# Fitting a nanobody to an anti-sigma factor antagonist

A phenylalanine sits on a loop of the target, an anti-sigma factor antagonist from Eubacteriales, beside a helical surface that mixes acidic and hydrophobic side chains. The binder facing this site is a nanobody. All structures and binding outcomes here come from a model's predictions, and none has been measured in an assay.

Target sequence: MLELQTIVKGTDRMIELIGELDIATVDKFKTSVEEARQGATALILNMEKLSFVDSTGVGGLLNVIKSLKNDNIDVKIRNLSAEVYEVFDLLGLPMLLGREVFEQRE

Starting nanobody: EVQLVESGGGLVQAGESLRLSCAASGSISGAQALGWYRQPPGKQREGVAAIISSGRLYYAESVKGRFAISKANAKNTVYLQMNSLRPEDTAVYYCKVLLSGVVYWGQGTQVTVSS

Predicted structure:
Amino acid sequence: MLELQTIVKGTDRMIELIGELDIATVDKFKTSVEEARQGATALILNMEKLSFVDSTGVGGLLNVIKSLKNDNIDVKIRNLSAEVYEVFDLLGLPMLLGREVFEQRE
Amino acid sequence: EVQLVESGGGLVQAGESLRLSCAASGSISGAQALGWYRQPPGKQREGVAAIISSGRLYYAESVKGRFAISKANAKNTVYLQMNSLRPEDTAVYYCKVLLSGVVYWGQGTQVTVSS
Repeated sequence: MLELQTIVKGTDRMIELIGELDIATVDKFKTSVEEARQGATALILNMEKLSFVDSTGVGGLLNVIKSLKNDNIDVKIRNLSAEVYEVFDLLGLPMLLGREVFEQRE
Repeated sequence: EVQLVESGGGLVQAGESLRLSCAASGSISGAQALGWYRQPPGKQREGVAAIISSGRLYYAESVKGRFAISKANAKNTVYLQMNSLRPEDTAVYYCKVLLSGVVYWGQGTQVTVSS
């Protein structure tokens, strides 16, 4: 199950991902991003409450972020847990997307 | 403090199998992630396989169906079974453990696959 909550502030968007991003939920994620990106110049994916990803979810995330960049929307991933970051790192996401997409913790 | 020691590397022919072991100096049953990475000659280190705390397994696309990661908690050991080896699998293989928010790396073991 995946819940998505979008906060709109001018041309900025924050989408909170709660639960699991996988083959069963990736289409819901894509739909929410498509809605949120309308009029946006920046979009933050808050992954504090993202508990699980599979390879299909990661692929969907990759495609969405590349599409946002192609439209000149500044995209960041925030609050990613160490465990989920290791999955992304294993699958090569920081290399494919650029490490600047991943906000560093203090 | 955890030390990781890889073993089982060597020189093999294409199509053959190898099994790598990573012995940990302490318990790995509480690890948030356990995995294998490799560094091919002249290239950046890349992910190969991982087990996360839920027991779920992840594989790089290039090794799916050929490699299998497993662990034996009673032996504090992580394994990588490598089947149907190809010359492009030639690399130094490293064990990685995320335990209590700290990342530990092994020293690496060389795997060389000749044609």

Each mutant carries several swaps in the binder and is compared with the parent, meaning the best design so far.

## CDR2 and the phenylalanine loop

In A33S/R56L/Y58K, the outgoing Ala33 touches target Glu86 and Arg56 lies against target Phe52. Binder Tyr58 meets target Val87 and hydrogen-bonds to the backbone of target Val53. The mutant is predicted to bind far worse. It cannot be placed reliably, so its contacts are unknown, though lysine may be a poor neighbour for the hydrophobic Val87.

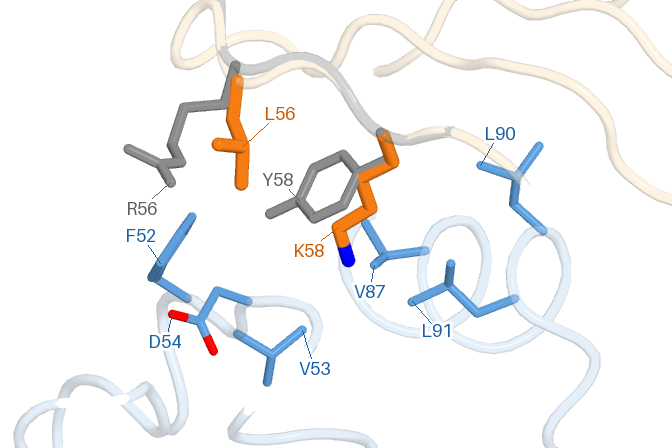
Y58K and R56L laid onto the parent's pose near target Phe52, Val53 and Val87, with old side chains gray, new ones orange and target residues blue. Here and below, any dashes link polar atoms that lie close in one sampled model; the text follows the consensus of the predictions, so the two can differ.

A50S/Y58E/K96D replaces Tyr58 along with Ala50, which touches target Leu90, and Lys96, which forms salt bridges with target Glu86 and Asp89. Computationally, it binds much less favorably than the parent. No dependable pose emerges. Aspartate facing those acids would probably be repelled, although the other swaps may contribute.

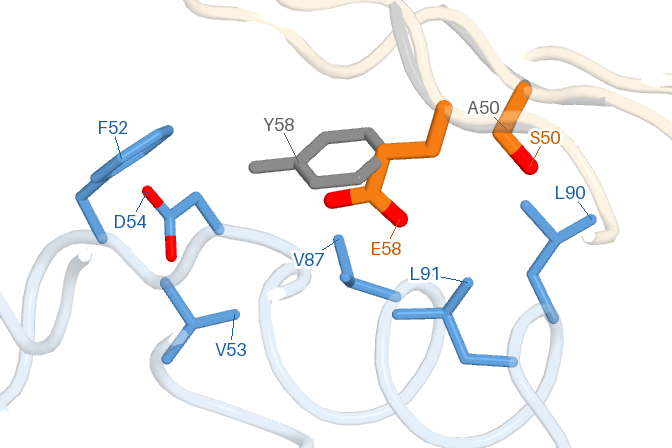
Y58E and A50S laid onto the parent's pose near target Phe52, Val87 and Leu90.

R56K/Y58H/L98F changes the same loop-facing arginine and tyrosine, plus Leu98, which rests against target Ala82 and Glu86. The swaps weaken predicted affinity. The binder's placement is uncertain, leaving no contacts to explain why.

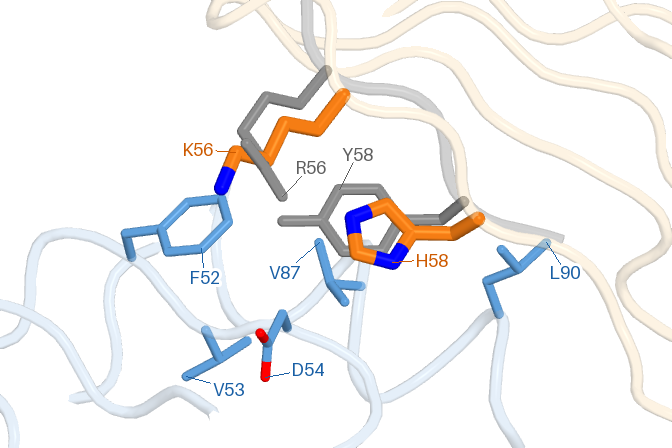
Y58H and R56K beside target Phe52, Val53 and Val87.

## CDR1, CDR3 and the helical face

In A33F/L98Y/S100G, the outgoing Ala33 and Leu98 both touch target Glu86, while Ser100 has no lasting contact. Predicted binding is higher, and this mutant becomes the parent. Binder Phe33 reaches target Leu90 as well as Glu86, Tyr98 keeps leucine's partners, and Gly100 remains unengaged. The phenyl ring plausibly covers hydrophobic surface beyond alanine's reach, but its effect is not isolated.

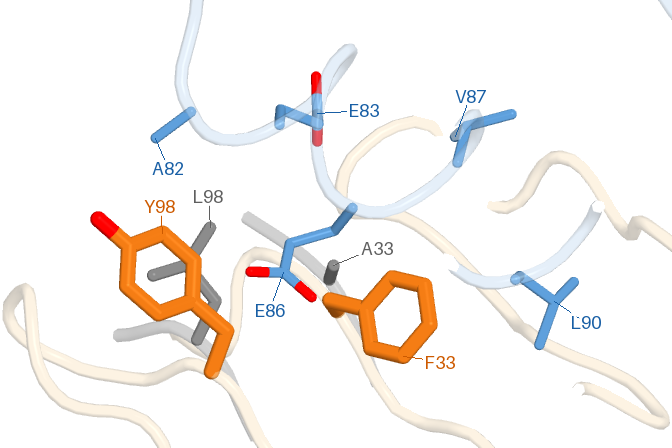
L98Y and A33F beside target Ala82, Glu86 and Leu90.

## Between loop and helix

Y58T/L99I replaces the tyrosine bonded to target Val53 and a leucine with no steady partner. The model suggests that this mutant binds better, so both swaps are carried forward. Thr58 gives up the hydrogen bond but still touches target Val87. Binder Phe33 now also reaches Val87, binder Ile52 meets target Phe52, and binder Gly47 forms a backbone-to-backbone hydrogen bond with target Leu90, while binder Gln44 leaves target Met95. A smaller residue at 58 may let the surfaces settle closer.

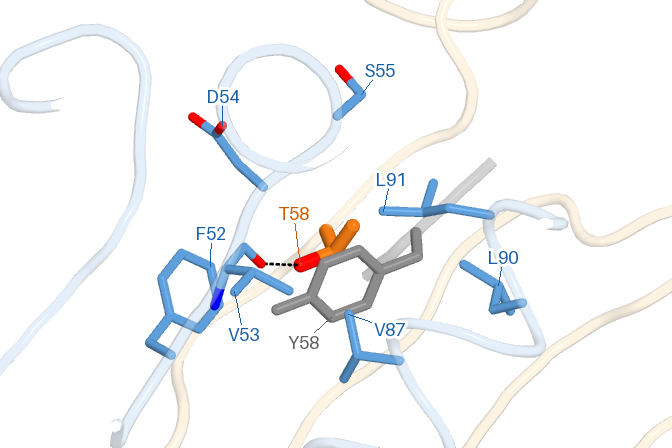
Y58T among target Phe52, Val53, Val87 and Leu90.

Q32S/R56W/V103K alters Gln32, which touches target Glu83, and Val103, which grazes target Glu86. It also removes Arg56, which in this parent pairs with target Glu20 while lying against Phe52. The modelled interface binds far worse. Trp56 keeps only the Phe52 contact, Ser32 scarcely reaches Glu83, and Lys103 gains a salt bridge to Glu86. Binder Tyr37 loses its hydrogen bond to target Asp89, and binder Ala50 leaves target Leu90. These losses apparently outweigh the new charge pair.

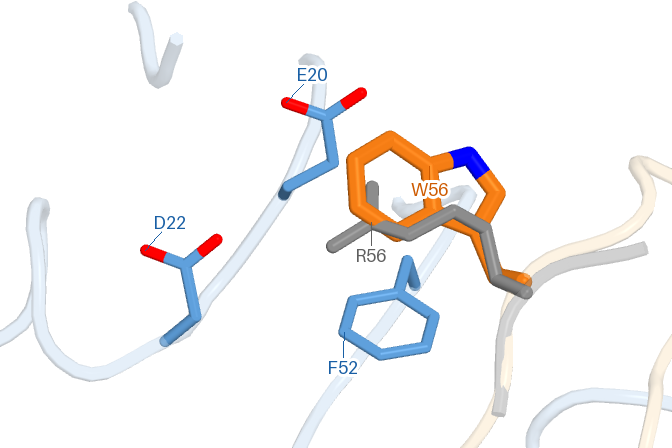
R56W beside target Glu20, Asp22 and Phe52.

I52S/T58Y/Y98R replaces residues touching target Phe52, Val87 and the Ala82–Glu86 surface, respectively. In the computation, it compares unfavorably with the parent. Tyr58 regains its bond to target Val53 and Arg98 pairs with Glu86, but Ser52 loses Phe52. The binder's Phe33 contact with Val87, Gly47 backbone bond and Arg56 salt bridge also go. Added polar bonds seem not to repay a poorer fit.

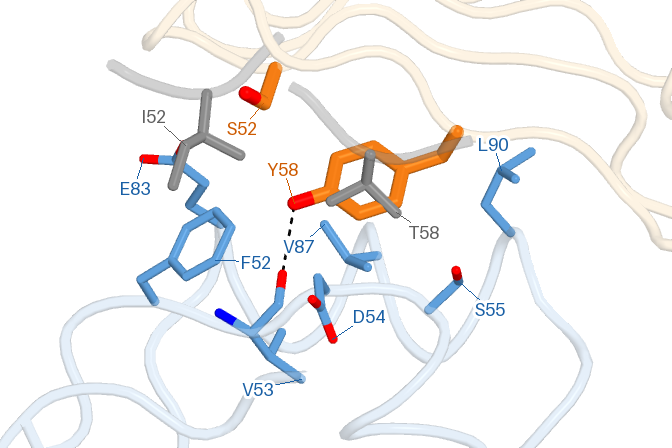
T58Y and I52S near target Phe52, Val53, Glu83 and Val87.

## The acidic edges

In S53K/K96A/V103Q, the outgoing Ser53 hydrogen-bonds to target Glu83, Lys96 bridges target Glu86 and Asp89, and Val103 skims Glu86. Expected affinity weakens sharply, and the model finds no trustworthy arrangement. Losing Lys96's charge is a plausible cause, though not separable from the other changes.

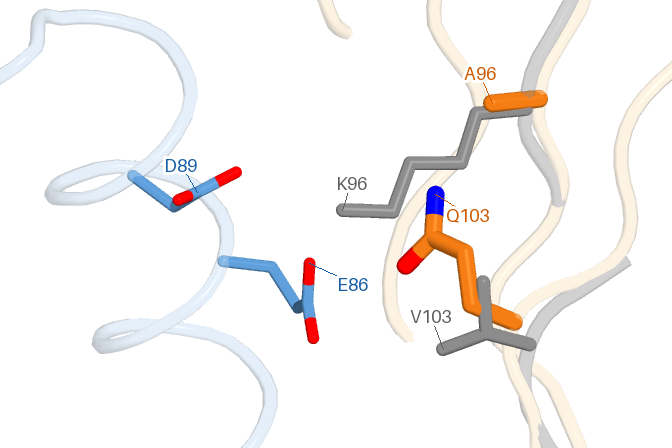
V103Q and K96A laid onto the parent's pose near target Glu86 and Asp89.

R56P/L57M/Y59R removes the arginine paired with target Glu20, along with Leu57, which brushes target Phe52, and Tyr59, which brushes target Ser55 and Leu91. Computed binding is much lower, with no reliable placement. Proline cannot form the salt bridge and might also distort CDR2.

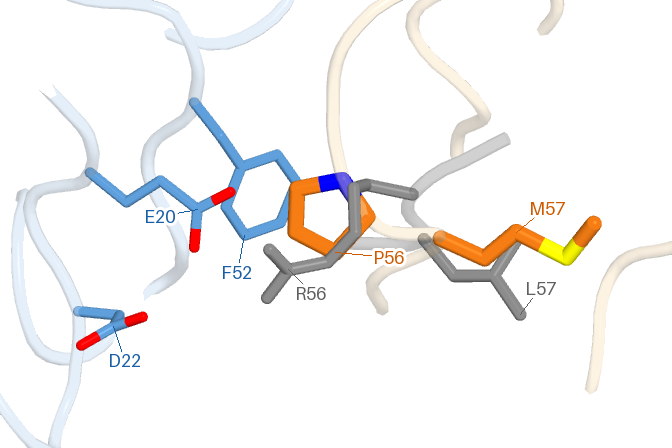
R56P and L57M laid onto the parent's pose near target Glu20, Asp22 and Phe52.

I52V/K96D/Y98F trims the isoleucine on target Phe52, reverses the charge facing target Glu86 and Asp89, and removes the hydroxyl from the ring beside target Ala82. This binder is expected to bind far worse. Its pose is unresolved, but the other swaps are conservative, making charge repulsion the leading suspect.

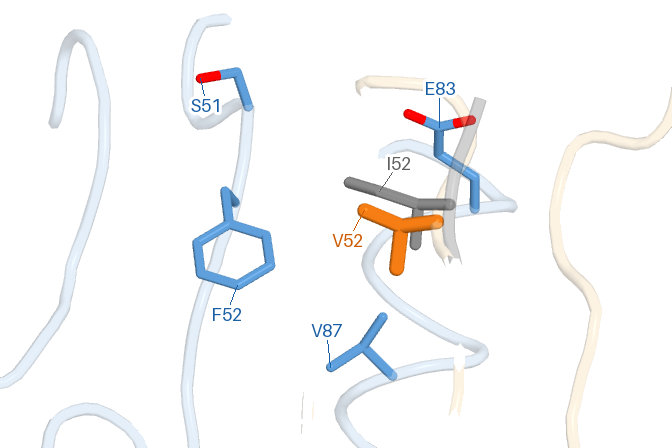
I52V laid onto the parent's pose near target Phe52, Glu83 and Val87.

## The hydrophobic patch

T58E/Y59W/Y98N changes Thr58 on target Val87, Tyr59 at the fringe of target Ser55 and Leu91, and Tyr98 on target Ala82 and Glu86. The predicted interface is far weaker. The binder cannot be positioned with confidence. As in the earlier mutants with a charge at 58, the nonpolar surroundings may be unsuitable.

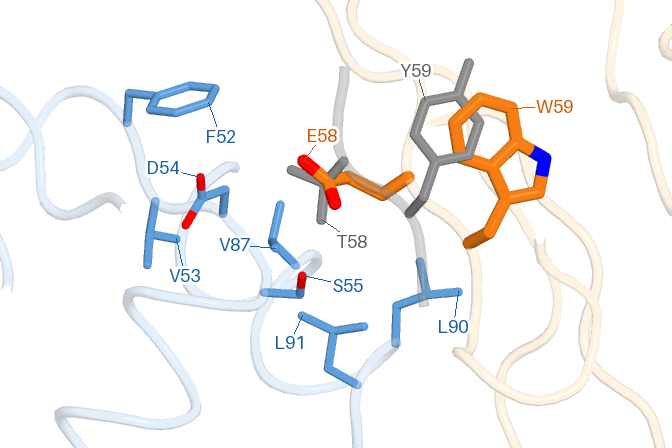
T58E and Y59W near target Ser55, Val87, Leu90 and Leu91.

I52A/T58Y shortens the side chain on target Phe52 and enlarges the one on target Val87. Computationally, it binds less well than the parent. Tyr58 bonds to target Val53 and touches Phe52 and Val87, while Ala52 only grazes target Glu83. The binder again loses Phe33's contact with Val87 and Gly47's backbone bond, as well as a hydrogen bond from its Glu61 to target Ser55. This fits tyrosine propping the surfaces apart, although both returns to tyrosine also shrink residue 52.

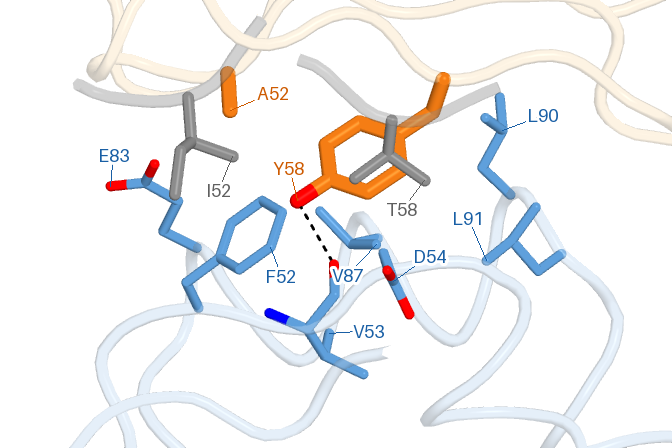
T58Y and I52A near target Phe52, Val53, Glu83 and Val87.

T58V/Y98L/I99L replaces the threonine on target Val87, the tyrosine on target Ala82 and Glu86, and an isoleucine without a steady partner. The swaps improve predicted affinity, and this mutant becomes the parent. Val58 touches target Phe52, Val87, Leu90 and Leu91, whereas Leu98 keeps only Ala82 and Leu99 stays unengaged. Valine has threonine's shape with a methyl in place of the hydroxyl, which probably suits this oily patch, though the restored leucines may contribute.

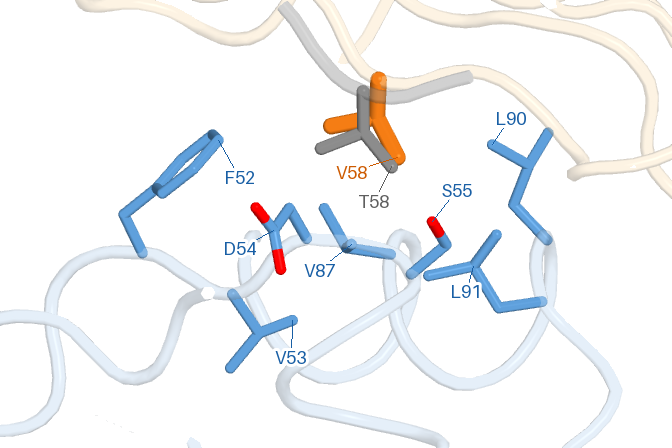
T58V among target Phe52, Val87, Leu90 and Leu91.

F33L/V58P changes that valine and the ring spanning target Glu86, Val87 and Leu90. Modelled binding is much lower. Leu33 retains only Glu86, and Pro58 only Val87 and Leu90. Binder Leu98 gains Glu86, but binder Ile52 leaves target Glu83 and binder Lys64 loses its hydrogen bond to target Ser55. Thinner coverage of the patch is a likely reason.

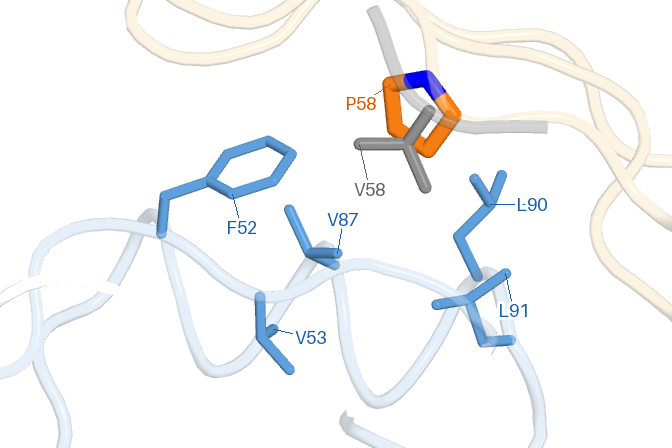
V58P among target Phe52, Val87, Leu90 and Leu91.

## The rim around CDR2

S53F/R56I/K96P replaces the polar partners of target Glu83, Glu20 and the Glu86–Asp89 pair, respectively. By prediction, this mutant binds far worse. No convincing pose is found. None of the new side chains can pair with those acids, and proline may also disturb the binder's fold.

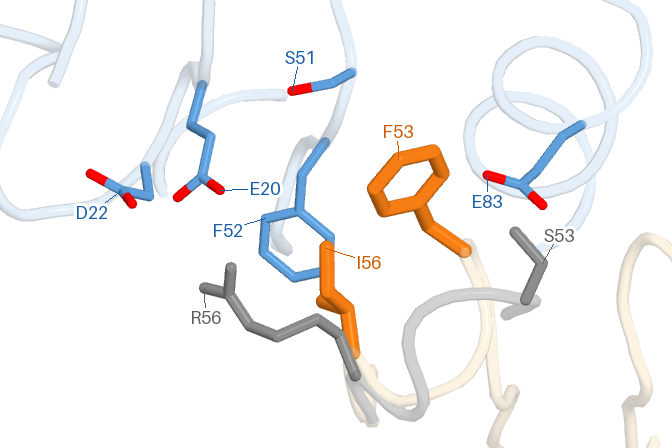
S53F and R56I laid onto the parent's pose near target Glu20, Phe52 and Glu83.

R56H/V58I/Y59R alters Arg56 on target Glu20 and Phe52, Val58 in the hydrophobic patch, and Tyr59 at the edge of target Ser55 and Leu91. The computed interface binds far worse. Ile58 keeps valine's partners and Arg59 grazes Leu91. His56 still touches Phe52 but lacks the salt bridge, and binder Glu61 and Lys64 lose their bonds to Ser55. The cost therefore seems to lie in the polar contacts.

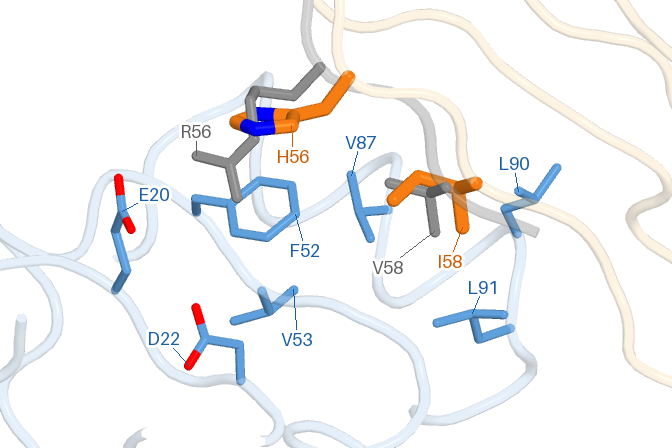
V58I and R56H near target Glu20, Phe52, Val87 and Leu91.

## What the target wants

The best design overall is the parent produced by T58V/Y98L/I99L, which differs from the start by A33F/Y58V/S100G. It is predicted to bind far better than the starting nanobody, with moderate confidence in the modelled interface.

Final nanobody: EVQLVESGGGLVQAGESLRLSCAASGSISGAQFLGWYRQPPGKQREGVAAIISSGRLVYAESVKGRFAISKANAKNTVYLQMNSLRPEDTAVYYCKVLLGGVVYWGQGTQVTVSS

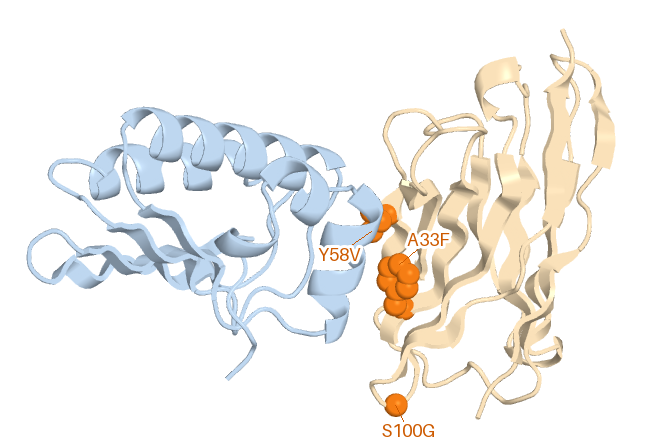
The whole final complex, with the target pale blue, the binder pale orange and the side chains that differ from the start as orange spheres.

The predictions favor close hydrophobic cover over target Phe52, Val87, Leu90 and Leu91. On the binder, that means an aromatic ring at 33, a compact nonpolar side chain such as valine at 58, and isoleucine at 52. Binder Tyr37, Gly47 and Ala50 complete the fit around target Leu90, while Leu98 touches target Ala82.

Around this core, they favor complementary polar partners: binder Lys96 for target Glu86 and Asp89, binder Arg56 for target Glu20, binder Ser53 for target Glu83, and binder Glu61 and Lys64 for target Ser55.

Because the swaps always come in groups, each single-position preference is an inference. Taken together, the predictions argue against replacing binder Lys96 or Arg56, shrinking its Phe33 or Ile52, putting a charge or bulky ring at 58, or introducing proline at contact positions.